Q: How does an antibody grip a site that mixes acidic side chains, exposed backbone and small hydrophobic patches? The target is a bacterial DUF2716 domain-containing protein.

Target: MEIYNINLNIHYSAPQEIWDKLERLYREMPNWNHFVNGCPQWYGSDGKLIEVSIESSGLQFYAELPSEEWNEWITLFKKSATKLLGYEVGEPEDGFEFHYYN

Starting Fv: VH: EVQLVQSGAEVKKPGASVKVSCKASGYTFRSYLIHWVRQAPGQGLEWIGGIIPRNGKTKYRQKFQGRVTMTADTSTSTVYMELSSLRSEDTAVYYCARLDYYSDSSYGEEPEVVWGQGTLVTVSS VL: DVQVTQSPSSLSASVGDRVTITCRSSQSFRYSSSKIILSWYLHKPGKAPQLLIYEASKRFSGVPDRFSGSGSGTDFTLTISSLQPEDFATYYCMQLFQNILTFGQGTKVEIK

Predicted complex (target, then binder):
């Protein structure tokens, strides 16, 4: 069981169309749970958790998962978001640029 | 079953600091955000901020940024709110609360709403 | 910060009256897919706030049928269909978004 904190290049000012797409993706990702105080969560039992918050640094993921399970989940999310949003979704620290913001 | 028990009343002078504690029981402490809310005499409810115990992440109302610090001690299941540079207008009853609103759950979850009993902080010269 | 404005600030009413309180948010929430939770609280001196309505219109368990909520977007309403003696209190709307709470200034409902 490990702790993960990452940001993705999805800006809080992105248009509503982007957020509508993401909301659908959230529910399609494995182990969907619910929104808590407007923040999506996955898992929520057996010490496993993924949650997302909208931050100025990007879409912030906090996770408590075994490393292999996290790598599979976040890789799937990045690939699915890339296809859905039409640009490469990844961590700004790795050189991925923000899109669709003002 | 779920309970939040706060520390006792405090009397402080302007310029001092106060640290109010909130001890949680009856649930997995680290997993749920704790909010702090206050009410000054004759005034409405005012959100101060909140903390997520598992990672220490905080959010503070802009008005309190720079004067408030929230911390969590998972070994004692206790959250602390420290307010510095106290003024007479900081006189209020301070509440900690667990306010969790769920949505889009297949289980039809109701909110979890638990308030502490309140702590009166009086700031006078 | 988002502002949430209640109207009226106070009102006088008699037992049996229909009371309506409104709440308006100052800011658009359409740039985020996260849900904004609008709730209504009752608050009496010396007691903790009591939840009445959540998600704008859902009645919390144990709350009497005379309390109802409606609205969406930026405009919300709490209605007490027939005011009872125990309903004389201060009422707050509260907006929750991304773990940030914003309270309205409150509406004091007093006996006429």
């Amino acid at each position: 069981m490990e702790i993960y904190n990452i940001n993705l290049n999805i800006h809080y000012s992105a248009p509503q169309e982007i957020w509508d797409k993401l909301e659908r993706l959230y529910r399609e990702m494995p182990n969907w749970n619910h929104f808590v105080n407007g923040c999506p969560q996955w898992y929520g039992s057996d010490g496993k958790l993924i949650e997302v918050s909208i931050e100025s640094s990007g879409l912030q993921f906090y996770a408590e998962l075994p490393s292999e399970e996290w790598n599979e989940w976040i890789t799937l999310f990045k690939k699915s978001a890339t296809k859905l949003l039409g640009y490469e979704v990844g961590e700004p620290e790795d050189g991925f640029e923000f899109h669709y913001y003002n | 079953e779920v309970q939040l028990v706060q520390s006792g009343a405090e009397v402080k002078k302007p310029g001092a600091s106060v640290k109010v504690s909130c001890k949680a029981s009856g649930y997995t402490f680290r997993s749920y955000l704790i909010h702090w809310v206050r009410q000054a005499p004759g005034q409405g409810l005012e959100w101060i901020g909140g903390i997520i115990p598992r990672n220490g992440k905080t959010k503070y109302r802009q008005k309190f940024q720079g004067r408030v610090t929230m911390t969590a001690d998972t070994s004692t299941s206790t959250v602390y709110m420290e307010l510095s540079s106290l003024r007479s207008e900081d006189t209020a009853v301070y509440y900690c609360a667990r306010l969790d609103y769920y949505s889009d759950s297949s289980y039809g979850e109701e909110p979890e709403v638990v308030w502490g009993q309140g702590t009166l902080v009086t700031v006078s010269s | 910060d988002v502002q949430v404005t209640q109207s009226p600030s106070s009102l006088s009413a008699s037992v049996g009256d229909r009371v309506t309180i409104t709440c308006r948010s100052s800011q658009s929430f359409r740039y985020s897919s996260s849900k904004i939770i609008l709730s209504w609280y009752l608050h009496k001196p010396g007691k903790a706030p009591q939840l009445l309505i959540y998600e704008a219109s859902k009645r919390f368990s144990g709350v009497p049928d005379r309390f109802s909520g409606s609205g969406s977007g930026t405009d919300f309403t709490l209605t007490i269909s027939s005011l009872q003696p125990e309903d004389f209190a201060t009422y707050y709307c509260m907006q929750l978004f991304q773990n940030i709470l914003t309270f309205g200034q409150g509406t004091k409902v007093e006996i006429k």

A: It has to complement charge, hydrogen bonding and shape at once. All structures and outcomes here are computed, not measured. Numbering runs sequentially along each chain; binder residues are marked heavy or light, and the rest are the target's. Each candidate is made from the reference, the best design so far.

Q: Heavy R54 forms a salt bridge with E51 and rests on L49 and Y62; the light Y31 backbone hydrogen-bonds to Q16. Where does heavy R54→F with light Y31→F stand?

A: Far behind the reference in the prediction, with no reliable docking. Losing the E51 charge pair is a plausible cause, though neither mutation is isolated.

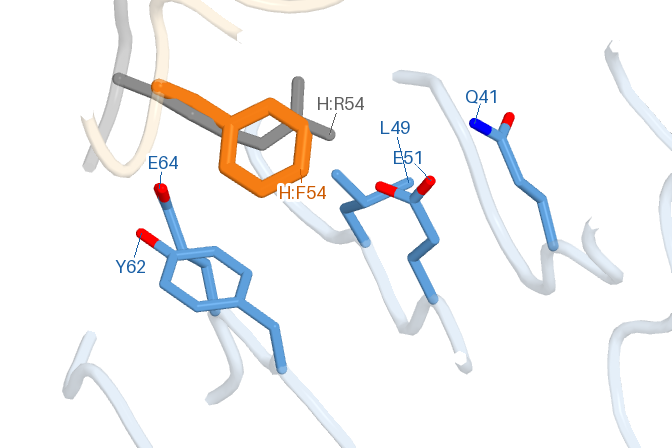
Heavy R54→F near E51 and Y62, with the old side chain gray, the new orange and target residues blue. In every panel, a dashed line is a polar contact in that particular model; a bond that most other predictions lack is treated as absent in the text.

Q: Heavy D104 pairs with R27 and touches F35, light S33 grazes D20 and E23, and light K35 has no stable contact. Do heavy D104→M, light S33→I and light K35→Y hold the target more firmly?

A: No, far less firmly, as modelled. No dependable complex emerges, perhaps partly because methionine cannot balance R27's charge.

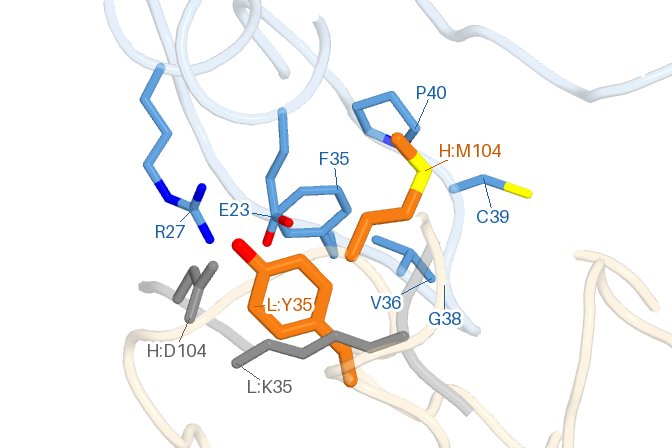
Heavy D104→M and light K35→Y, overlaid on the earlier pose, near E23, R27 and F35.

Q: Heavy R30 pairs with E64, heavy Y102 lies against H34 and V36, and heavy S103 bonds backbone to backbone with F35. Could heavy R30→Y, Y102→V and S103→Y boost binding?

A: No, predicted binding drops sharply. The placement is too uncertain to show which mutation is responsible.

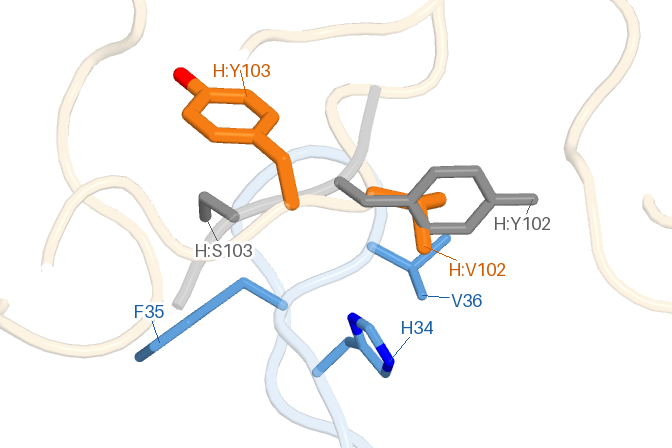
Heavy Y102→V and S103→Y beside H34, F35 and V36.

Q: Heavy K59 only brushes E55. How does heavy K59→I stack up?

A: Far behind, computationally. Isoleucine finds no lasting partner, and despite gains at N37, nearby heavy residues lose contacts with L49, Y62 and S53. Lysine's charge may help position this loop over the acidic patch.

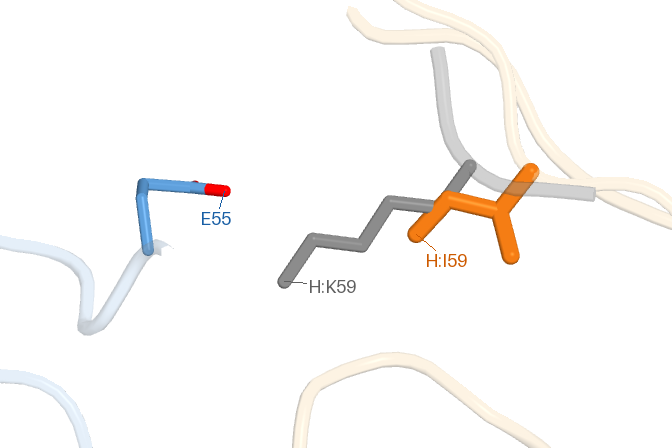
Heavy K59→I near E55.

Q: Heavy D100 leans on V36, and light Y31 has its backbone bond to Q16. Is binding lost with heavy D100→G and light Y31→L?

A: Yes, predicted binding declines. Leucine reaches F35 and glycine skims N37. Heavy L99 and Y101 lose their backbone bonds to N37 while others form further along, suggesting that flexible glycine lets the loop slip.

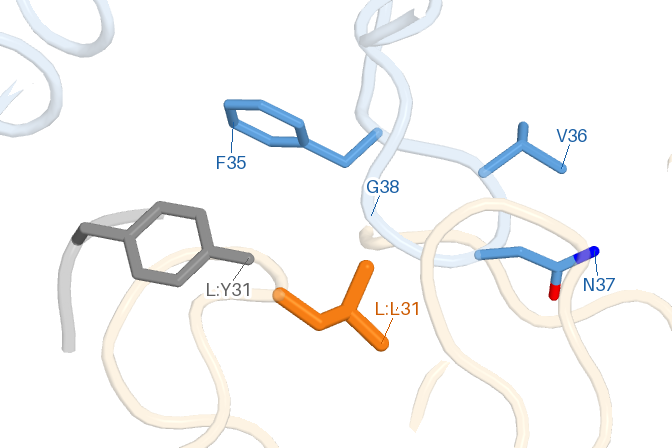
Light Y31→L near F35 and N37, with the old binder overlaid on the new pose.

Q: Where does heavy Y102→R stand, replacing the ring against H34 and V36?

A: Ahead in the prediction, so it becomes the reference. Arginine keeps only the H34 contact, and heavy E109 loses its bond to H34. Heavy D104 gains W32, and light R30 bonds to the S13 and A14 backbone, so the benefit may be indirect.

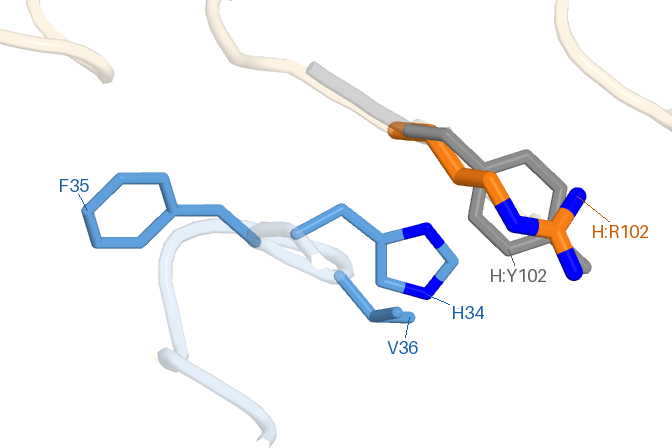
Heavy Y102→R beside H34 and V36.

Q: Heavy E109 now lacks a steady partner. Does heavy E109→R tighten the hold?

A: No, the modelled hold is far weaker. Arginine finds no partner either, and the new W32 and S13 contacts disappear. Repulsion from heavy R102 may disturb the loop.

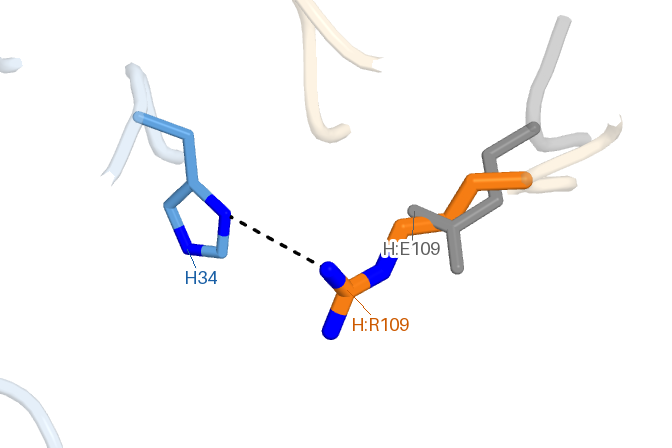
Heavy E109→R near H34.

Q: Heavy R30 pairs with E64, heavy S103 bonds to F35, and light R30 bonds to S13, A14 and Q16. Could heavy R30→Y, heavy S103→T and light R30→I strengthen binding?

A: No, it is expected to weaken. Tyrosine hydrogen-bonds to E64 and threonine keeps the backbone bond, but isoleucine merely grazes Q16. The lost salt bridge and light-chain bonds could both contribute.

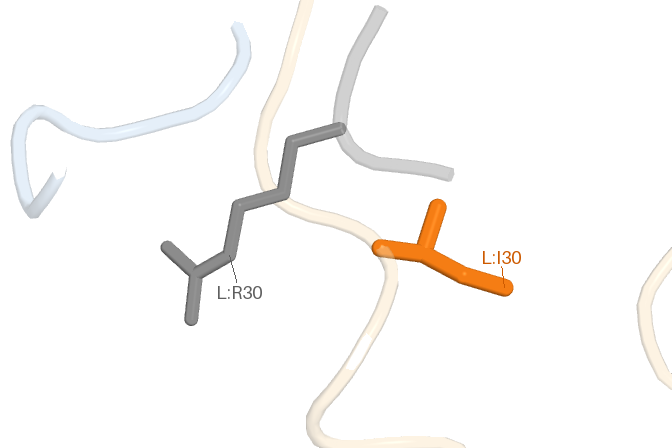
Light R30→I, with the old binder overlaid on the new pose and no target residue close enough to draw.

Q: Heavy Y101 bonds to N37; heavy D104 meets R27, W32 and H34; light Q98 bonds to the G38 and I54 backbone. How do heavy Y101→M, heavy D104→V and light Q98→M compare?

A: Far behind, with no trustworthy predicted arrangement. These nonpolar side chains cannot replace a salt bridge or glutamine's hydrogen bonds, which may explain it.

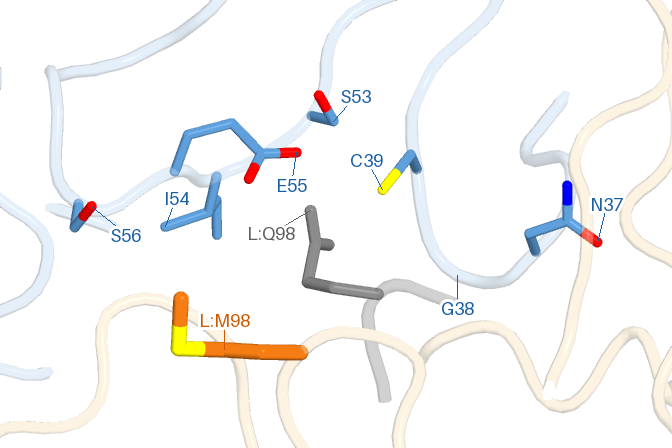
Light Q98→M near N37, G38 and I54.

Q: Heavy R102 touches H34, light R30 bonds to S13, A14 and Q16, and light L96 sits against N37. Is binding lost with heavy R102→Y, light R30→Y and light L96→I?

A: No, predicted binding improves, and this becomes the reference. Light Y30 bonds to Y12 and Q16 and covers W19 and I54, while light I96 stays against N37. Heavy Y102 regains V36, and heavy E109 again bonds to H34. Aromatic packing plausibly helps, but the gain belongs to the combination.

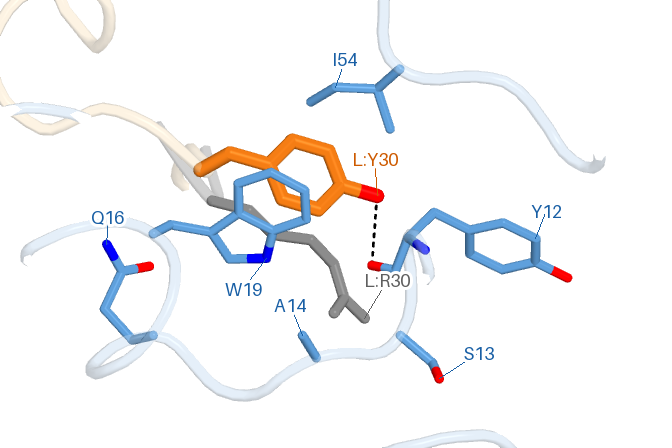
Light R30→Y among Y12, Q16, W19 and I54.

Q: Heavy E109 has that H34 bond, and light L101 makes no consistent contact. Where does heavy E109→R with light L101→I stand?

A: Ahead, as computed, and both are carried forward. Arginine only brushes H34 and isoleucine has no steady partner, so contacts don't explain the gain. Heavy R109 may be tolerated now because heavy 102 is no longer positive.

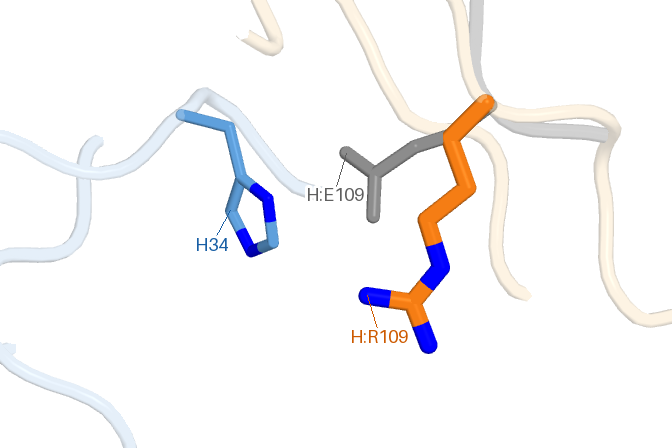
Heavy E109→R beside H34.

Q: Light I96 rests on N37, while light I100 has no regular contact. Do light I96→A and I100→T give a firmer grip?

A: No, a far weaker predicted one, without a credible pose. The smaller side chains may remove support around N37 or within the loop.

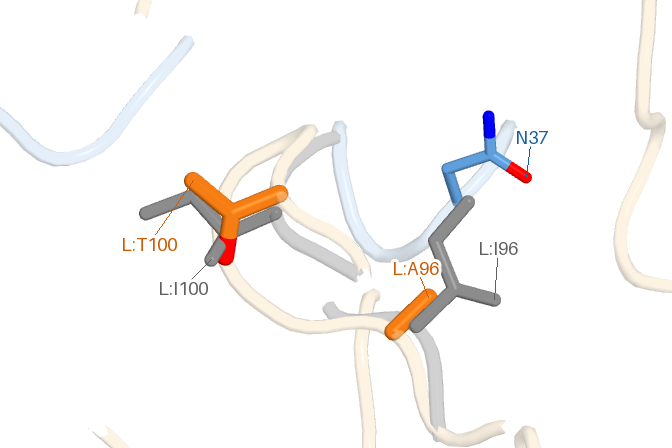
Light I96→A and I100→T, overlaid on the earlier pose, near N37.

Q: Light S32 skims Q16, W19, E23 and F35, and light I37 presses on N37. Could light S32→A and I37→S boost binding?

A: No, predicted binding stays about level, and the reference stands. Alanine grazes E23 and R27, serine lets go of N37, and light Y30 loses its Q16 bond. Light Y31 gains G38, which may compensate.

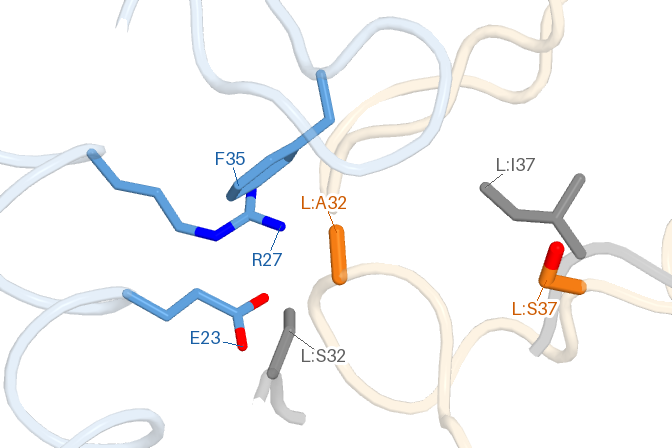
Light S32→A and I37→S with E23, R27 and F35, the old binder overlaid on the new pose.

Q: Heavy R54 engages E51, L49 and Y62, and light Q98 bonds to N37, G38 and I54. How do heavy R54→M and light Q98→V stack up?

A: Far behind in the prediction, with no convincing placement. Both remove polar groups that the target appears to use, so either could be responsible.

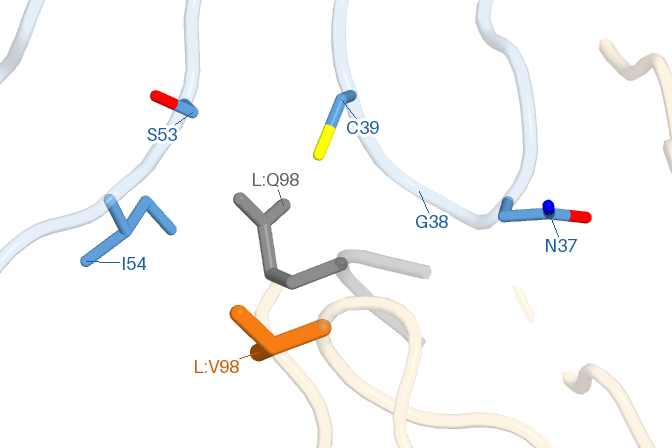
Light Q98→V near N37, G38 and I54.

Q: Heavy R54 has those same partners, and light F97 covers G38 and I54. Is binding lost with heavy R54→K and light F97→L?

A: Yes, modelled binding declines. Lysine keeps E51 and Y62 but misses L49, and leucine only skims N37. With charge preserved, reduced packing is the likely cost.

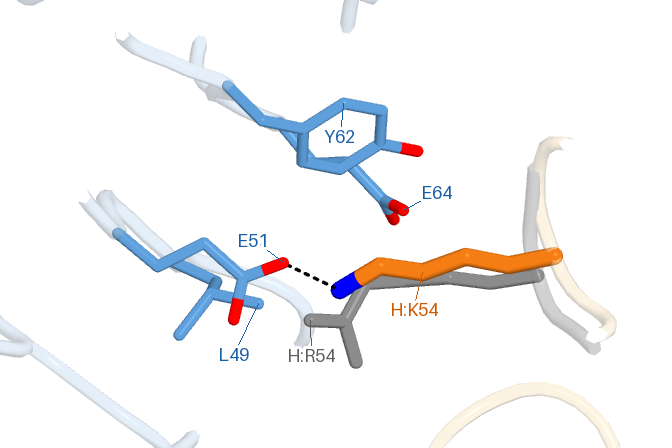
Heavy R54→K near L49, E51 and Y62.

Q: Which candidate is best overall?

A: The one carrying heavy E109→R and light R30→Y, L96→I and L101→I. It is predicted to bind far better than the start, with a confidently modelled interface.

Sequence: VH: EVQLVQSGAEVKKPGASVKVSCKASGYTFRSYLIHWVRQAPGQGLEWIGGIIPRNGKTKYRQKFQGRVTMTADTSTSTVYMELSSLRSEDTAVYYCARLDYYSDSSYGREPEVVWGQGTLVTVSS VL: DVQVTQSPSSLSASVGDRVTITCRSSQSFYYSSSKIILSWYLHKPGKAPQLLIYEASKRFSGVPDRFSGSGSGTDFTLTISSLQPEDFATYYCMQIFQNIITFGQGTKVEIK

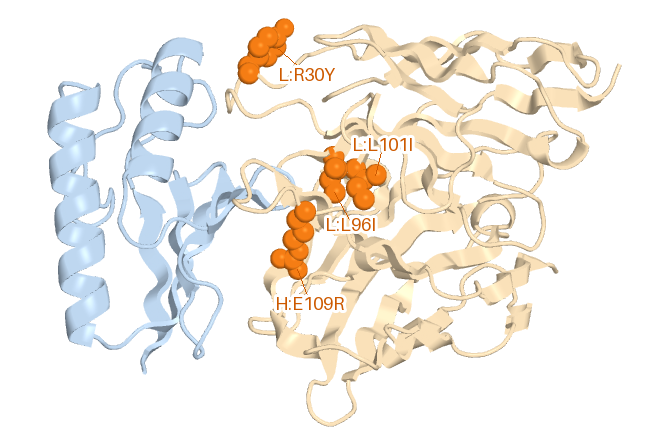
The final complex, with the target pale blue, the binder pale orange and side chains that differ from the start as orange spheres.

Q: What does this target want from a binder?

A: The predictions favor positive side chains at heavy 30, 54, 57 and 59, facing E64, E51 and E55, and an acid at heavy 104 for R27. They favor backbone bonds from heavy 99, 101 and 103 to N37 and F35, with glutamine at light 98 bonding to the G38 and I54 backbone. Aromatics at light 30, 31 and 97 suit the W19 and I54 region, and a bulky aliphatic residue at light 96 suits N37.

They disfavor nonpolar replacements for those charged and polar anchors, glycine at heavy 100, and arginines at heavy 102 and 109 together. Most of these preferences come from combined mutations, so each is tentative.